Biochemist: The target is bacterial RNase H, which cleaves the RNA strand of RNA–DNA hybrids.

Its sequence is: MKAKIYCDGASRGNPGDAGIGCVIIFDNKKVEISEYIGKTTNNVAEYTALIKGLEEALRQKAQEIEIFSDSELLVHQINGIYKVRNKNLVPLYEKAKKLLSNFKKYQIFHIYRENNFIADKLAKEASWKSKK

The starting minibinder, 75 residues long, is: EELEDLSIEELERRYPVFTRQQLEAVKRLLRFLRSASEEEKRAYFRERFPDDDDEEGFEEFLTDVDELRRGLRFQ

Structure prediction before any mutation:
Amino acid sequence: MKAKIYCDGASRGNPGDAGIGCVIIFDNKKVEISEYIGKTTNNVAEYTALIKGLEEALRQKAQEIEIFSDSELLVHQINGIYKVRNKNLVPLYEKAKKLLSNFKKYQIFHIYRENNFIADKLAKEASWKSKK
Amino acid sequence: EELEDLSIEELERRYPVFTRQQLEAVKRLLRFLRSASEEEKRAYFRERFPDDDDEEGFEEFLTDVDELRRGLRFQ
């Protein structure tokens, strides 16, 4: 089974109240994730959105995935163009790479924010929801 | 032999897991950083790594660029 994952993180400030948005598209259904994740940086939110999308794709038994992110930093780090050195990102990067290793095939693409509209909206809406 | 000096066709042959668009982006990055002033390199780094914008981060970035010139390291 093949899936497409659109992910985005949004924070109100850097750091600030943050949310994630994911749209996971399968042949016969779509899953949307919108979740407040606390106060953090935008890049931590971007990685968290990727991780949540990967976890959902694995739960649904996807074997091949295409990932779309508007974070140039994240895409280049996952593809090995940028090294990951930031202490807050290293553990998230390692978790993402471990999750990715469970798929038969994956590709990750940078897309512009206007082409990631639904994930962006879900993330921004979630950033307004306080943690209880 | 540095990656930015290789033809796109040679890069595609060496790195088939990467798309042509990704390889072109690497070439543009390395060519820019080869000719950029220190101030231009700092501006590039700050824009893309705002959470690591200090002297240590910048020096590590320069080291990483030198390594990248010699080959793509993640498959």
């Amino acid at each position: 089974m093949k899936a497409k994952i659109y992910c985005d993180g949004a924070s109100r400030g850097n750091p600030g109240d943050a949310g994630i948005g994911c749209v996971i598209i399968f042949d016969n259904k779509k899953v949307e994730i919108s979740e407040y994740i606390g106060k953090t940086t935008n890049n931590v939110a971007e990685y968290t959105a990727l991780i949540k999308g990967l976890e959902e794709a694995l739960r649904q038994k996807a074997q091949e995935i295409e990932i779309f992110s508007d974070s140039e930093l994240l895409v280049h780090q996952i593809n090995g163009i940028y090294k990951v050195r930031n202490k807050n990102l290293v553990p998230l990067y390692e978790k993402a790479k471990k999750l990715l290793s469970n798929f038969k095939k994956y590709q990750i693409f940078h897309i512009y924010r206007e082409n990631n509209f639904i994930a962006d909206k879900l993330a921004k809406e979630a950033s307004w929801k306080s943690k209880k | 032999e540095e990656l930015e000096d290789l033809s796109i066709e040679e890069l595609e042959r060496r790195y088939p897991v990467f798309t042509r668009q990704q390889l072109e982006a690497v070439k543009r990055l390395l060519r820019f950083l080869r000719s950029a002033s220190e101030e231009e390199k700092r501006a590039y780094f700050r824009e893309r790594f705002p959470d690591d914008d200090d002297e240590e981060g910048f020096e590590e970035f320069l080291t990483d660029v030198d390594e990248l010139r010699r080959g793509l390291r993640f498959q």

Where does it sit?

Structural biologist: Mainly on the target's helix and loop from Glu72 to Asn86, and beside the strand carrying Phe109. All structures and outcomes here are predictions, with no affinity measurements behind them.

Biochemist: What happens with arginine in place of Asp64 and asparagine in place of Glu67, in the binder's fourth helix?

Structural biologist: Computed binding goes down sharply. These acids formed salt bridges with the target's Arg85 and Lys83, respectively, and the variant cannot be placed reliably. Removing negative charges and adding a positive one probably suits this basic loop poorly.

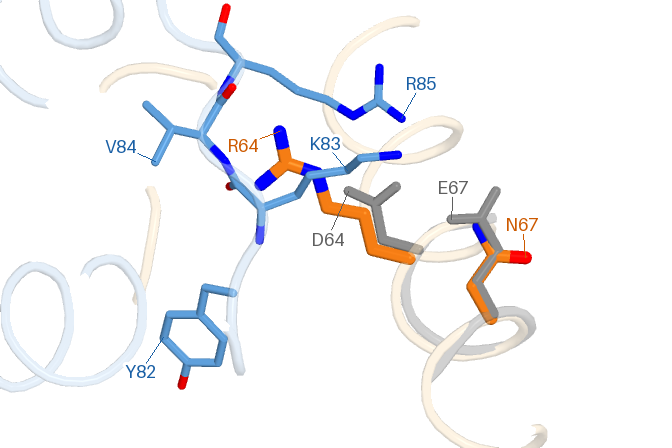
Arginine in place of Asp64 and asparagine in place of Glu67, overlaid on the earlier pose, with old side chains gray, new ones orange and target residues, including Lys83 and Arg85, blue. Here and below, any dashes link polar atoms that lie close in one sampled model; the text follows the consensus of the predictions, so the two can differ.

Biochemist: And threonine in place of loop residue Asp52, with aspartate in place of Glu60 in helix four?

Structural biologist: The pair underperforms badly in silico, with no dependable binding geometry. Asp52 hydrogen-bonded to target Asn86, and Glu60 lay against target Arg85. Losing one carboxylate or shortening the other's reach could be responsible.

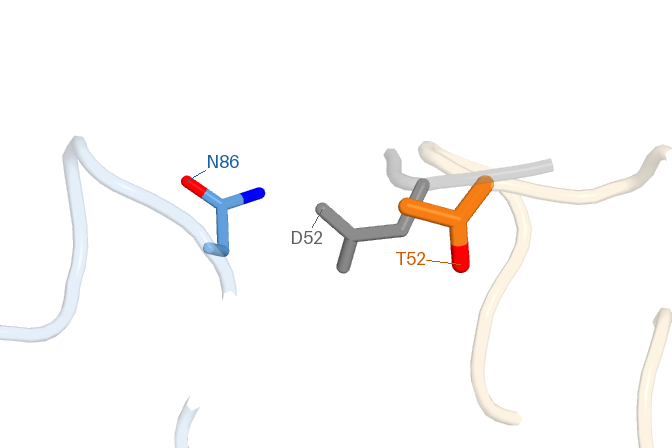
Threonine in place of Asp52, beside target Asn86.

Biochemist: What about proline in place of Phe74, in the binder's tail?

Structural biologist: The modelled interface improves, so this becomes the parent sequence for further mutations. Neither residue holds a steady target contact, though binder Gln22 gains a hydrogen bond to target Asn79. Proline may help indirectly by stiffening the tail.

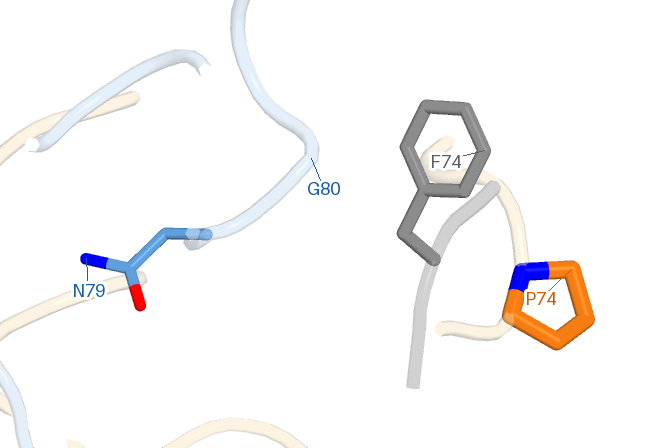
Proline in place of Phe74, with target Asn79 and Gly80.

Biochemist: Histidine in place of Gln21, in helix two?

Structural biologist: Computed binding is essentially unchanged, and the parent sequence stays. Glutamine only grazed target Phe109, and histidine makes no lasting contact.

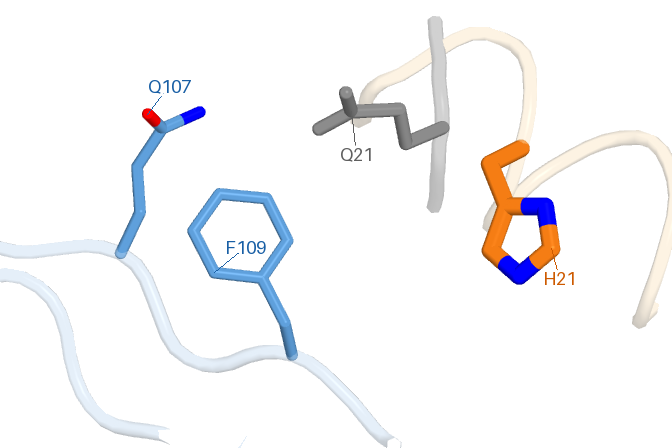
Histidine in place of Gln21, with target Gln107 and Phe109.

Biochemist: How about tyrosine in place of loop residue Phe18, plus lysine in place of Leu68 in helix four?

Structural biologist: That is predicted to impair binding severely, leaving the binder's position uncertain. Phe18 brushed target Asn79, and Leu68 target Ile81. A charge beside that hydrophobic isoleucine may be costly, but this round cannot separate the mutations.

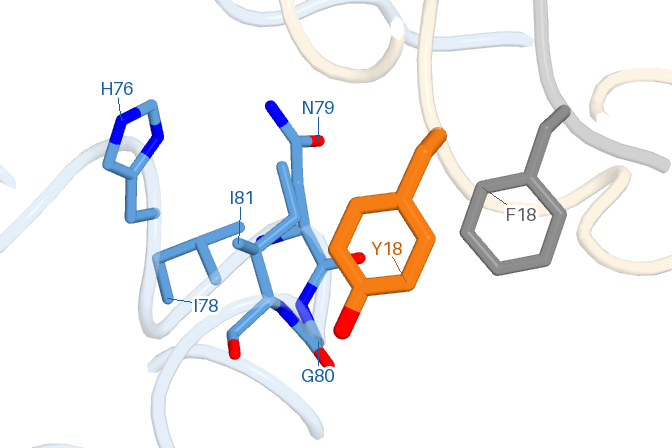
Tyrosine in place of Phe18, overlaid on the earlier pose near target Asn79 and Ile81.

Biochemist: Threonine in place of Gln21, with valine in place of Glu67?

Structural biologist: The variant is inferior by the score. Neither new residue engages the target steadily. Losing Glu67's salt bridge to target Lys83 plausibly outweighs a new contact between binder Leu29 and target Tyr82.

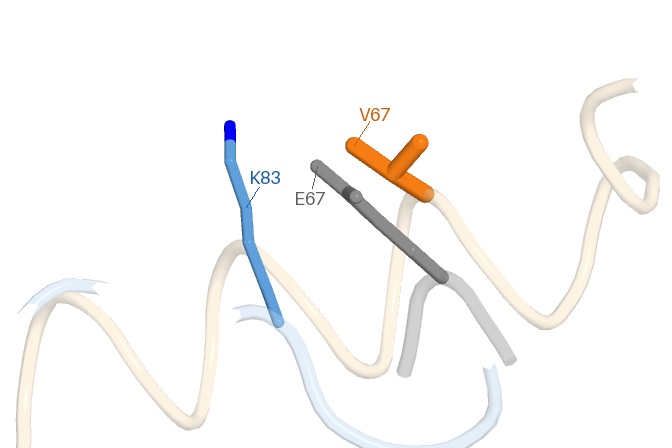
Valine in place of Glu67, with target Lys83.

Biochemist: What does leucine in place of Arg48 do in helix three?

Structural biologist: Computed binding holds about level, so arginine stays. Leucine gives up the salt bridge to target Glu72 but nestles against that residue, Leu73 and Tyr82. Binder Tyr44 also gains a hydrogen bond to Glu72, so the new contacts may offset the loss.

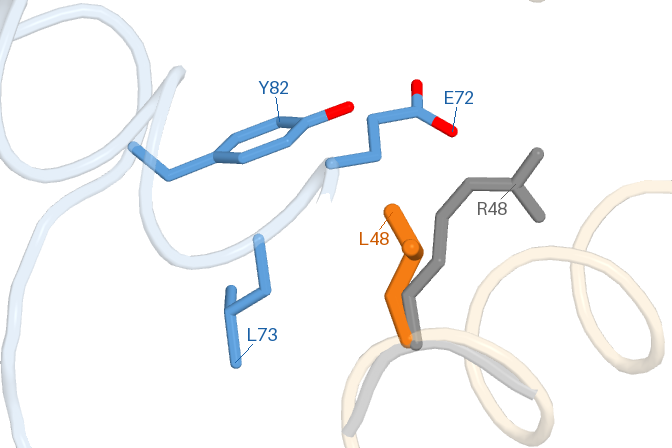
Leucine in place of Arg48, with target Glu72, Leu73 and Tyr82.

Biochemist: And leucine in place of Val26, in helix two?

Structural biologist: It outperforms the parent sequence in silico and is carried forward. Both residues touch target Ile81, but the longer leucine may reseat the neighbouring segment. Binder Val17 gains a backbone hydrogen bond to target Gln107, and Phe18 settles against target Asn79. Gln22 switches its hydrogen bond from Asn79 to the backbone of target Ile108.

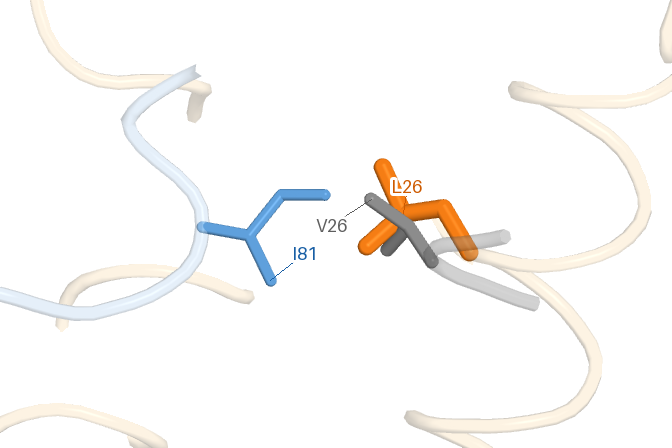
Leucine in place of Val26, beside target Ile81.

Biochemist: Tyrosine in place of Arg73, in the tail?

Structural biologist: It roughly ties by the score and is not kept. Arginine hydrogen-bonded to the backbone of target Gly80 and Ile81. Tyrosine makes a backbone-to-backbone bond with Gly80 and lies along Gly80 through Lys83, apparently an even trade.

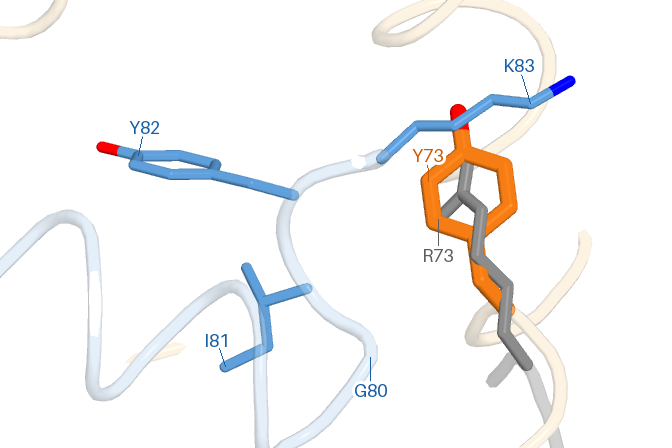
Tyrosine in place of Arg73, with target Gly80 through Lys83.

Biochemist: Leucine in place of Pro50, in the loop after helix three?

Structural biologist: Computed binding goes down steeply, and no trustworthy pose emerges. Proline had no stable target contact, so contacts don't explain this. Its rigidity may position the binder's neighbouring Phe49, Asp51 and Asp52.

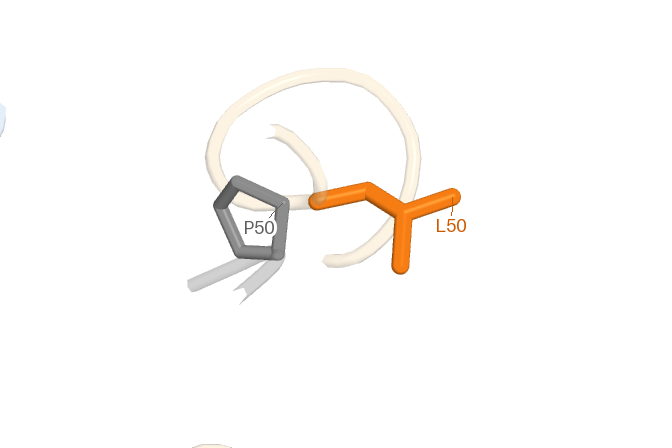
Leucine in place of Pro50, with no target residue near enough to draw.

Biochemist: In the same loop, leucine in place of Asp52?

Structural biologist: This is predicted to impair binding greatly. The binder no longer docks convincingly, and leucine's side chain cannot reproduce aspartate's hydrogen bond to target Asn86. The earlier threonine round also fits a preference for a carboxylate here.

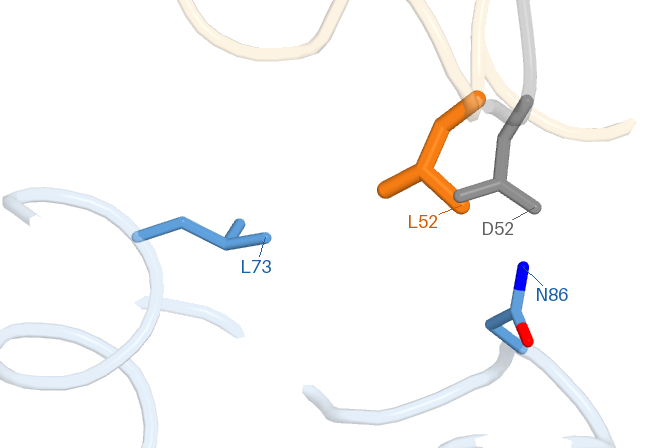
Leucine in place of Asp52, overlaid on the earlier pose near target Leu73 and Asn86.

Biochemist: What of threonine in place of loop residue Val17, with phenylalanine in place of Arg73?

Structural biologist: The modelled interface improves greatly, and both enter the parent sequence. Thr17 keeps the backbone bond to target Gln107. Phe73 bonds backbone-to-backbone with target Gly80 and covers Gly80 through Lys83, while binder Leu72 also meets Gly80. Yet tyrosine made the same contacts without benefit, so they don't explain the gain, and neither mutation can take sole credit.

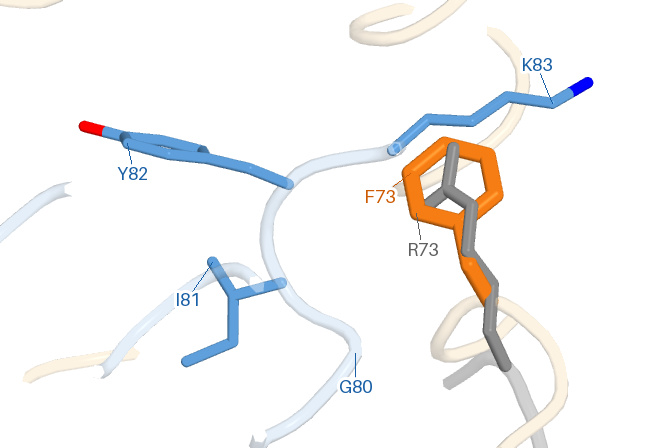
Phenylalanine in place of Arg73, with target Gly80 through Lys83.

Biochemist: Histidine in place of Gln21 and isoleucine in place of Leu29, both in helix two?

Structural biologist: Together they are far inferior by the score. His21 reaches target Phe109, and position 29 trades a glancing contact with target Ile81 for packing against His76. But binder Thr17, Phe18 and Thr19 lose their hold on target Gln107, Asn79 and Phe109, which probably matters more.

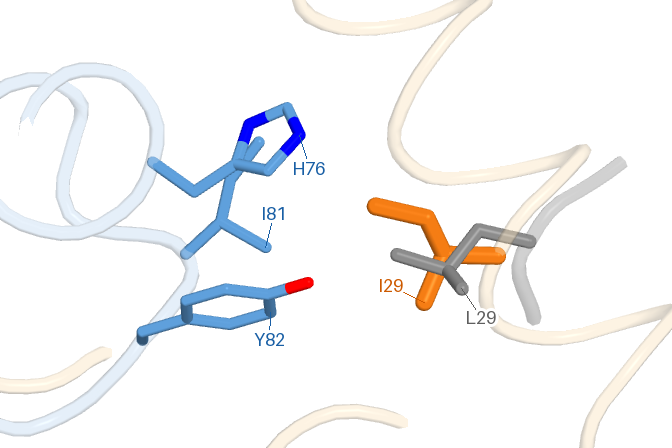
Isoleucine in place of Leu29, with target His76, Ile81 and Tyr82.

Biochemist: Glycine in place of loop residue Phe49?

Structural biologist: It underperforms heavily in silico and has no reliable placement. The ring rested on target Leu73 and Tyr82. Glycine removes that hydrophobic cover and may also loosen the loop.

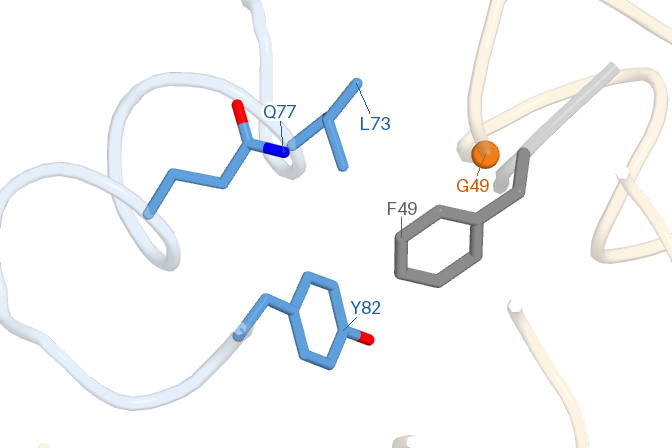
Glycine in place of Phe49, with target Leu73, Gln77 and Tyr82.

Biochemist: And alanine in place of Gln22 in helix two, with arginine in place of Ala43 in helix three?

Structural biologist: The modelled interface deteriorates markedly. Gln22 bonded to the backbone of target Ile108 and leaned on Phe109, whereas alanine touches Asn79. The binder shifts, and its residues 17 to 19 lose their contacts. Position 43 has no steady contact either way, so I suspect the lost glutamine, though it isn't tested alone.

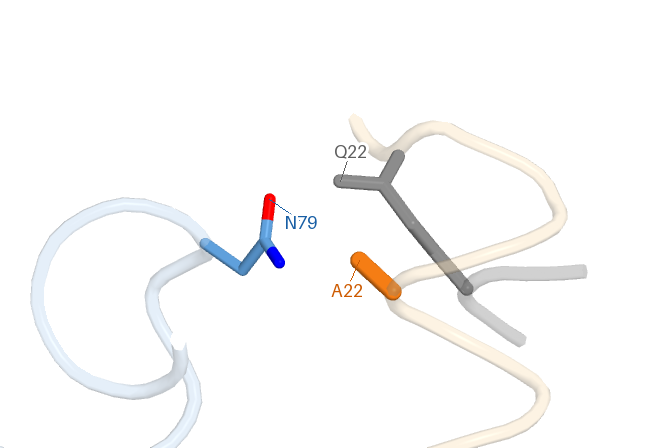
Alanine in place of Gln22 near target Asn79, with the old binder overlaid on the new pose.

Biochemist: What if tyrosine in place of Phe18 accompanies leucine in place of Arg48?

Structural biologist: Computed binding goes down a long way. Tyr18 still touches target Asn79, and Leu48 again swaps a salt bridge for packing. Although binder Glu67 pairs with target Lys83, Thr17 and Gln22 lose their bonds to the target strand, a likely source of the decline.

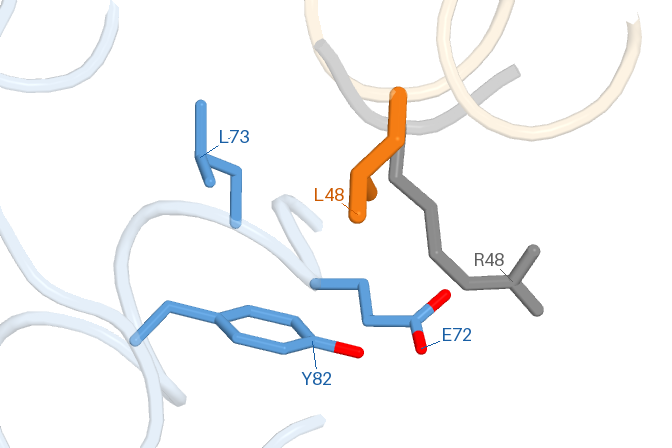
Leucine in place of Arg48, beside target Glu72, Leu73 and Tyr82.

Biochemist: And tyrosine in place of Phe18 alone?

Structural biologist: It is predicted to impair binding, though less than the pair. Tyrosine keeps the contact with target Asn79 and adds a hydrogen bond to its backbone, but binder Thr19 leaves target Phe109. Accommodating the hydroxyl may displace the loop.

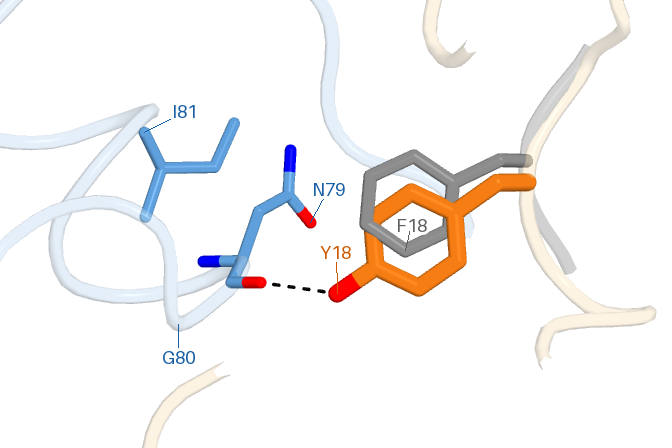
Tyrosine in place of Phe18, with target Asn79, Gly80 and Ile81.

Biochemist: Which design comes out best?

Structural biologist: The one carrying Thr17, Leu26, Phe73 and Pro74. It far outperforms the start in silico, and its interface is confidently predicted.

Its sequence is: EELEDLSIEELERRYPTFTRQQLEALKRLLRFLRSASEEEKRAYFRERFPDDDDEEGFEEFLTDVDELRRGLFPQ

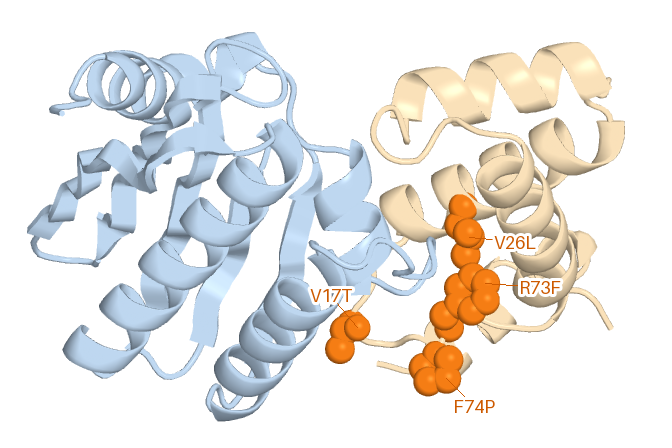
The final complex, with the target pale blue, the binder pale orange and side chains that differ from the start as orange spheres.

Biochemist: So what does this target want from a binder?

Structural biologist: The predictions favor a hydrophobic centre: binder Leu26, Leu68, Leu72 and Phe73 around target Ile81, and Phe49 over target Leu73 and Tyr82, with binder Tyr44 hydrogen-bonding to that tyrosine. They favor acids alongside, with Glu60 and Asp64 facing target Arg85, Asp52 bonding to Asn86, and Asp51 to Asn14 and Asn43. Along the target strand, they favor keeping Thr17's backbone bond, Thr19's packing and Gln22's long polar side chain.

Prolines suit binder positions 50 and 74, and position 48 tolerates leucine as a lone mutation. The predictions argue against tyrosine at 18, stripping the ring from 49, replacing the acids that face the target's loop, and gaining a local contact at the expense of those along the strand.